Scientist: What is the target?

Colleague: It is an insertion element IS150 InsJ-like helix-turn-helix domain-containing protein from Actinomycetes, possibly just one domain of it.

Scientist: Its sequence is: MELTSQERAELQALVYSPDVVATVATRARIVLWHAEGRQKKDVAALAGVSRPTVDLWLNRYVTQGIAGLLDRPRGAGREQVPCPGRKLGR

The starting binder is a nanobody, numbered sequentially along its chain: EVQLVESGGGLVKPGGSLRLSCAASGFPFTLDTMAWFRQAPGKEREFVSAIDVFGDTYYADSVKGRFTISRDNAKNSLYLQMNSLRAEDTAVYYCAAAFLLPDDVEDPDDYKYWGQGTLVTVSS

Modelled complex:
């Protein structure tokens, strides 16, 4: 997988930002390590995850770009999504 | 250095249109939720619109159907097309950025970077 300079900088921002949760940073590392030419088994060992997990995040990145590595919040901003106890009309 | 610079404000008659732009630099623009807020004299800053990292858009009820937010990640730019302008839209409009996803897209306190604002005056 080849990365442009911009794509690499975006992935590095996820890895090194103090505001990024560890799971998202690891996903970005998976893409960067694979782009360096490491085999998927070696990426899995480095990331501390299974080989299928490596495949998942690589496929997400290929199909969705950087947004594919993020977690979508539940109840996108146009909905009111209360916790259990939701009442009528929603 | 992070910079957000708004432009496109001006004087317009009711029913008119304006297009605001916000040029961003110094950060990975594609990783941010971008928003427009506005502040009329003597009022608190209020949410206008946002577009998140997934491309989902959000609008205050008062502008829905009249305003359209968009982003161009290749140009690191955020836009607000404002149609059917009304006197109550008169305000200073601010571009704002939050890394990834703010907890509340409408809460100005969740946005880290702000522009200096561009004045929109809607006057008959």
């Amino acid at each position: 997988m080849e990365l442009t300079s911009q794509e690499r900088a975006e992935l590095q921002a996820l890895v090194y930002s103090p505001d990024v949760v560890a799971t998202v940073a690891t996903r970005a590392r998976i893409v960067l390590w694979h782009a360096e030419g490491r085999q998927k088994k070696d990426v899995a060992a480095l990331a501390g995850v299974s080989r299928p997990t490596v495949d998942l995040w690589l496929n997400r990145y290929v199909t969705q770009g950087i947004a594919g590595l993020l977690d979508r919040p539940r109840g996108a901003g146009r909905e009111q999504v209360p916790c259990p106890g939701r009442k009528l009309g929603r | 250095e992070v910079q957000l610079v708004e432009s496109g404000g001006g004087l317009v008659k009711p029913g008119g249109s304006l297009r605001l732009s916000c040029a961003a630099s110094g950060f990975p623009f594609t990783l941010d939720t971008m928003a427009w807020f506005r502040q009329a004299p003597g009022k608190e800053r209020e949410f206008v619109s946002a577009i998140d990292v997934f491309g989902d858009t959000y609008y205050a009820d008062s502008v829905k159907g009249r305003f359209t937010i968009s982003r161009d990640n290749a140009k690191n730019s955020l836009y607000l097309q404002m149609n059917s302008l009304r006197a109550e839209d008169t305000a200073v409009y601010y571009c704002a950025a939050a890394f990834l996803l703010p907890d509340d897209v409408e809460d100005p306190d969740d946005y880290k970077y702000w522009g200096q604002g561009t004045l929109v005056t809607v006057s008959s």

Where is the site?

Colleague: It spans helical target residues, including E10, L14 and I66, and loop residues, including V20, L70 and R72. All structures and outcomes here are computed, with no experimental confirmation.

Scientist: What does F54->S in CDR2 do?

Colleague: It ranks worse than the start. An aromatic ring gives way to a small polar group, but neither design docks reliably, so contacts cannot explain the drop.

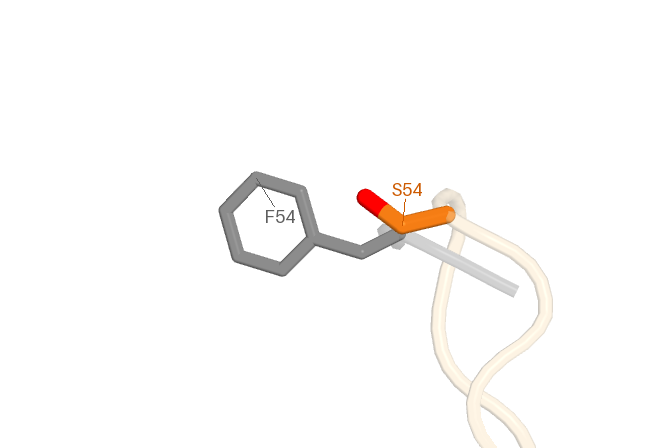
F54->S, with the old side chain gray and the new orange; target residues, blue elsewhere, are too distant to appear. These views use one predicted model apiece and draw its polar contacts as dashes; a bond that most other predictions lack is treated as absent in the text.

Scientist: And L101->M in CDR3?

Colleague: It ranks about the same. The methionine rests against target P73 without a clear benefit, so the start remains the current lead.

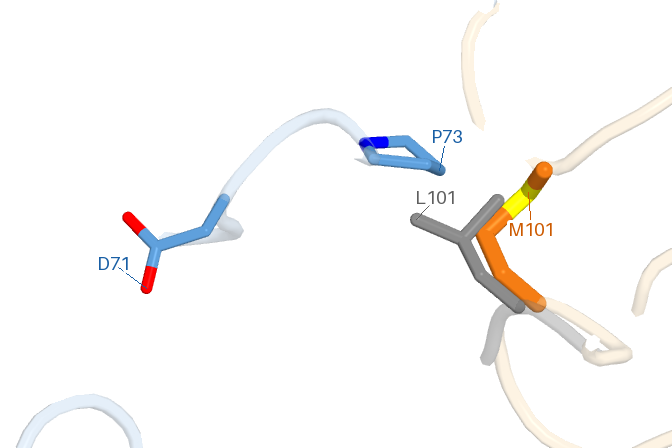
L101->M beside target D71 and P73.

Scientist: What about T30->K + F99->N, in CDR1 and CDR3?

Colleague: That mutant is inferior by the score. It adds a charge and removes a ring, but its placement is too uncertain to suggest a cause.

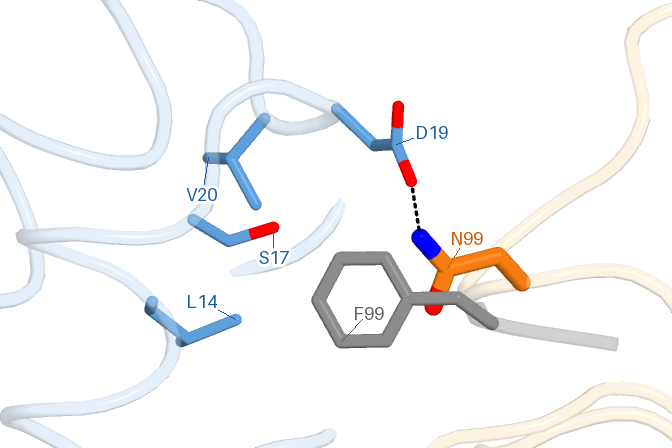
F99->N with target L14, S17, D19 and V20.

Scientist: And T30->V?

Colleague: It ranks far better and becomes the current lead. The binder now has a defined pose, with V30 against target E10 and I66. Replacing threonine's hydroxyl with a methyl probably suits the isoleucine and the nonpolar stem of the glutamate.

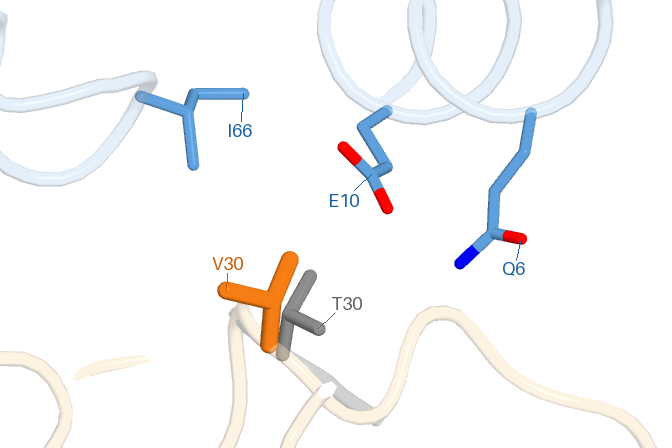
T30->V with target Q6, E10 and I66.

Scientist: How does F54->V + L100->F fare?

Colleague: It is predicted to bind far more weakly. In the current lead, F54 lies against target A67, L70 and R72, and CDR3's L100 also meets L70. The mutant no longer docks reliably. Shrinking one side chain or enlarging the other could spoil the fit.

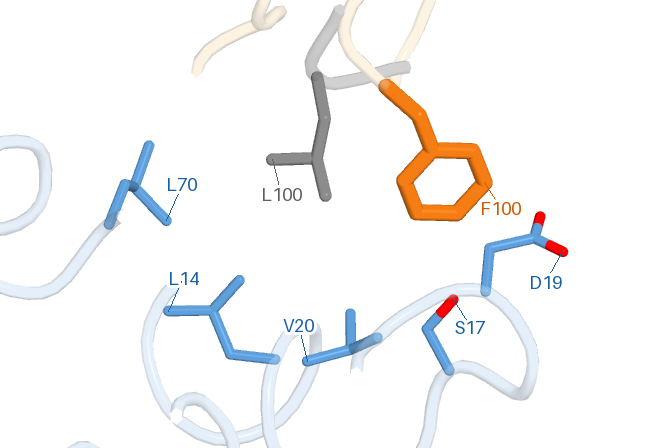
L100->F, overlaid on the earlier pose, with target L14, V20 and L70.

Scientist: What about L101->P?

Colleague: It ranks far worse. L101 touches target P73, whereas the mutant has no dependable pose. Since methionine is tolerated in the starting design, proline's backbone constraint may be the problem.

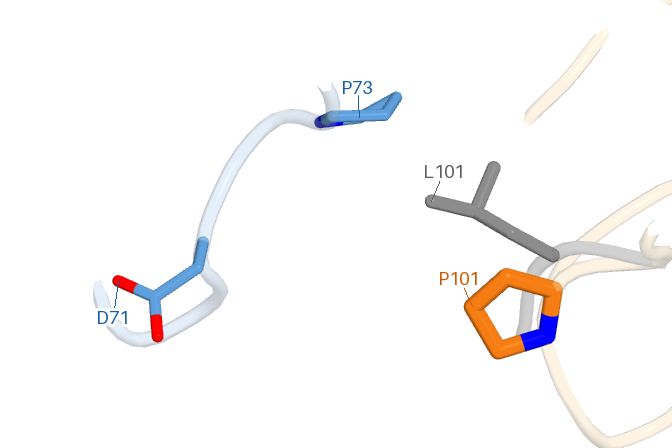
L101->P, overlaid on the earlier pose, with target D71 and P73.

Scientist: And V30->R + D56->I?

Colleague: This pair is inferior by the score. The pose shifts, and R30 keeps target E10 but loses I66. In CDR2, D56's salt bridge to target R72 gives way to isoleucine touching R78. Either loss could matter.

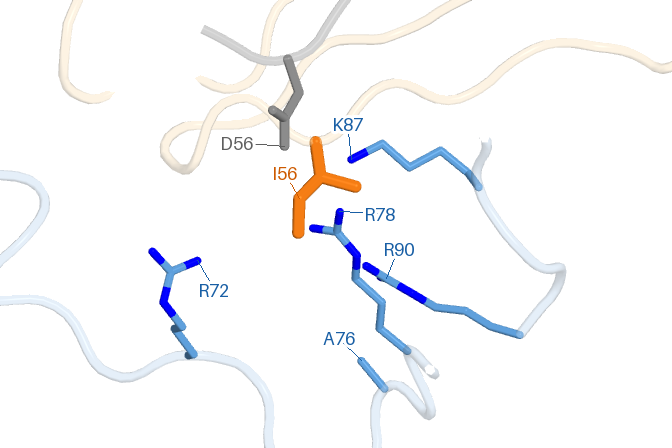
D56->I with target R72, A76 and R78.

Scientist: What does F27->R + P28->L do in CDR1?

Colleague: It ranks better and becomes the current lead. F27 has no consistent contact, while R27 makes a backbone hydrogen bond to target Q6. P28 only grazes target E10 and A13, while L28 settles against A9 and E10. Either gain may improve the fit along this helix, although the pose shifts and binder L31 loses target L14.

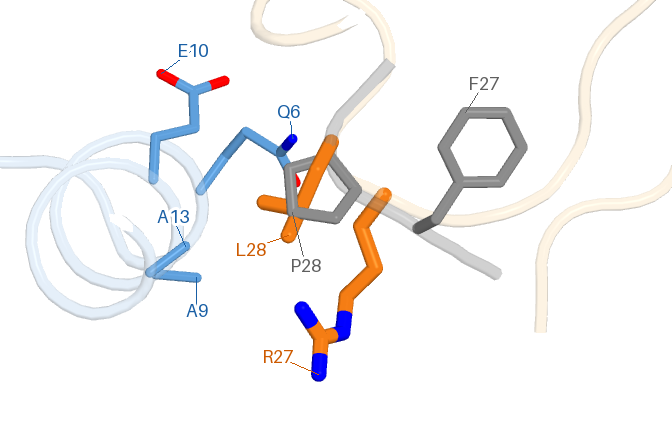
F27->R + P28->L with target Q6, A9, E10 and A13.

Scientist: And D32->Y + E106->Y, in CDR1 and CDR3?

Colleague: The mutant is superior by the score, so both are carried forward. Neither original residue steadily touches the target, nor does Y32, but Y106 reaches target V81. That contact or the removal of negative charge might help.

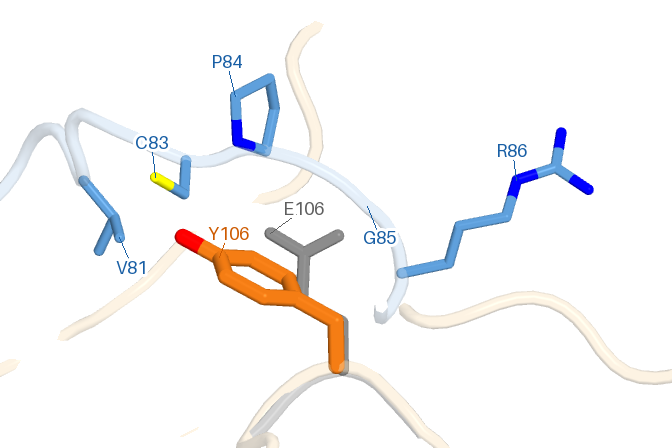
E106->Y with target V81, P84 and R86.

Scientist: How about V30->R + F99->H?

Colleague: It is predicted to bind more weakly. R30 retains valine's contacts with target E10 and I66. F99 spans target S17, D19 and V20, whereas H99 touches only D19, adding a hydrogen bond. The pose shifts and binder L31 loses target E10. The new bond may not repay the lost packing, but neither mutation is isolated.

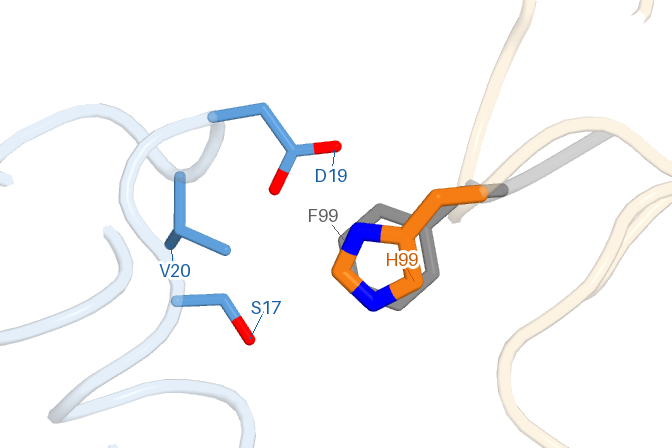
F99->H with target S17, D19 and V20.

Scientist: And L28->H + D56->N?

Colleague: It ranks far worse. L28 now sits against target E10 and A13, while H28 meets A9 and A13. Neutral N56 merely brushes target R72, giving up the salt bridge and the G77 contact. As the binder shifts, its R27 loses target Q6 and its L31 loses target E10. The missing charge is one plausible cause.

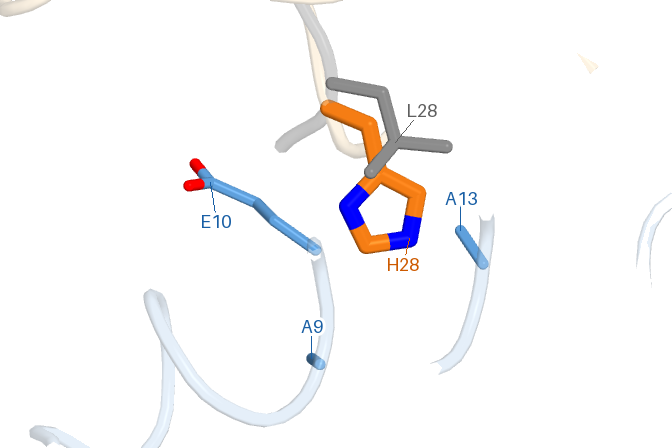
L28->H with target A9, E10 and A13.

Scientist: What happens with F54->M?

Colleague: It is far inferior by the score. F54 covers target A67, L70, D71, R72 and P73, and methionine keeps only A67 and R72. The pose moves, separating binder V30 from target I66. A flexible hydrophobic chain apparently cannot replace the broad, flat ring.

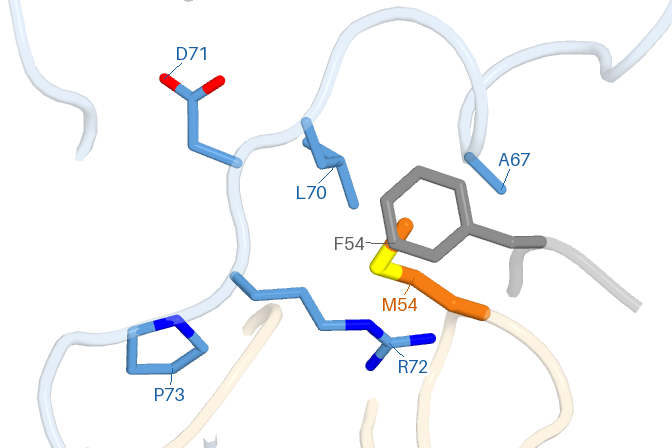
F54->M with target A67, L70, D71, R72 and P73.

Scientist: And F99->Y + D103->Y in CDR3?

Colleague: It ranks far worse. Y99 only skims the target's S17, D19 and V20, where F99 sits snugly, along with A13 and L14. Y103 reaches target P84, where D103 has no steady partner, but the binder shifts, and its L31 and L100 lose target E10 and L14, respectively. The added hydroxyl at 99 or bulk at 103 could be responsible.

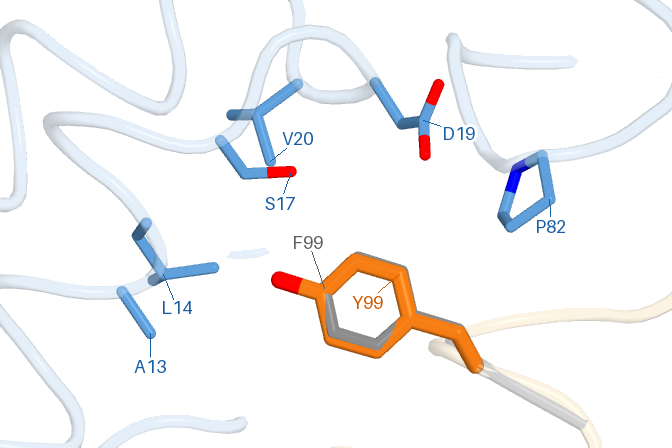
F99->Y with target A13, L14, S17, D19 and V20.

Scientist: What about Y106->V?

Colleague: It is about level by the score, and the current lead keeps Y106. Valine loses the contact with target V81, suggesting that it contributes little. The earlier gain may instead come from removing E106 or from the mutation at 32.

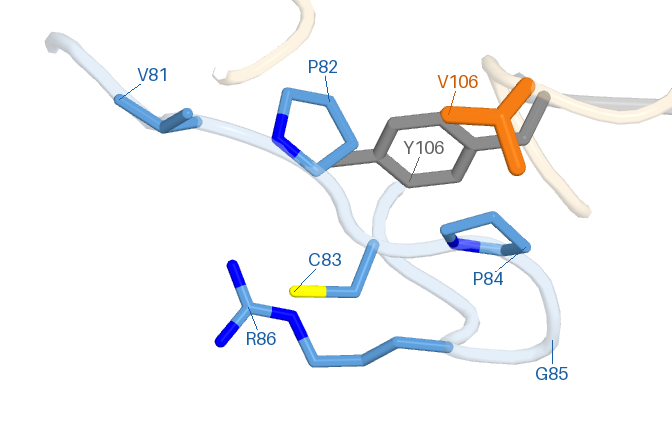
Y106->V with target V81, P84 and R86.

Scientist: And F54->R?

Colleague: It is predicted to bind far more weakly. Arginine keeps target A67, L70 and R72 and hydrogen-bonds to the backbones of the first two, but loses D71 and P73. It also sits near target R60 and R72, which probably repel it. The pose shifts, with binder L28 losing target A13 and binder V30 losing target I66.

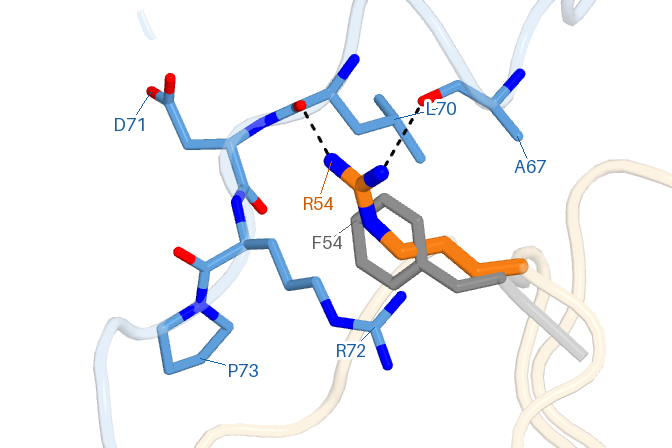
F54->R with target A67, L70, D71, R72 and P73.

Scientist: How does D56->H fare?

Colleague: It ranks far worse. Histidine touches target E79 instead of pairing with R72 and resting on G77, and binder L31 loses target E10. This single mutation suggests that the salt bridge matters, consistent with the isoleucine and asparagine mutants.

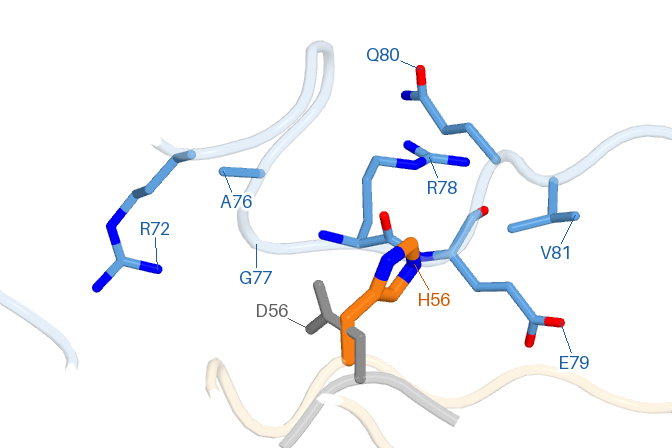
D56->H with target R72, G77 and E79.

Scientist: Which design is best overall?

Colleague: The one carrying F27->R + P28->L + T30->V + D32->Y + E106->Y. It ranks far better than the start, and its predicted interface is moderately confident. Its sequence is: EVQLVESGGGLVKPGGSLRLSCAASGRLFVLYTMAWFRQAPGKEREFVSAIDVFGDTYYADSVKGRFTISRDNAKNSLYLQMNSLRAEDTAVYYCAAAFLLPDDVYDPDDYKYWGQGTLVTVSS

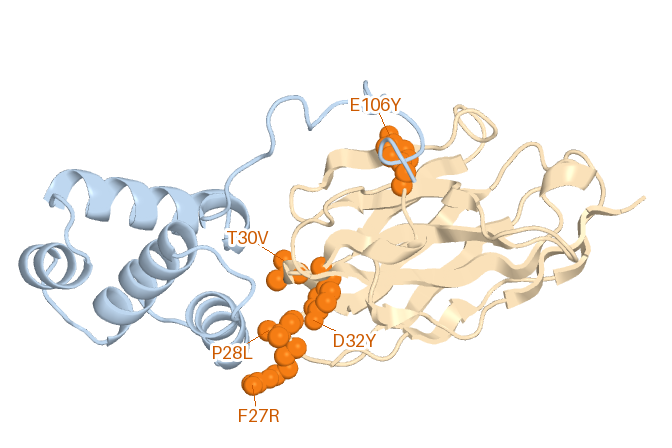
The final complex, with the target pale blue, the binder pale orange and the mutated side chains as orange spheres.

Scientist: So what does this target want from a binder?

Colleague: The predictions favor nonpolar CDR1 side chains against the target's helices, most clearly V30 on target E10 and I66, flanked by binder L28 and L31. R27 and L28 are supported only as a pair. In CDR2, they favor F54's ring across target A67 and L70 through P73, with D56's negative charge beside target R72. In CDR3, hydrophobic F99, L100 and L101 meet target V20, L70 and P73, respectively, though the evidence for the first two comes from paired mutations. Binder position 106 appears more tolerant.

They disfavor losing the ring at 54, losing the charge at 56 and putting proline at 101. Mutants with positive residues at 30 or more polar ones at 99 also rank worse, though always alongside another mutation.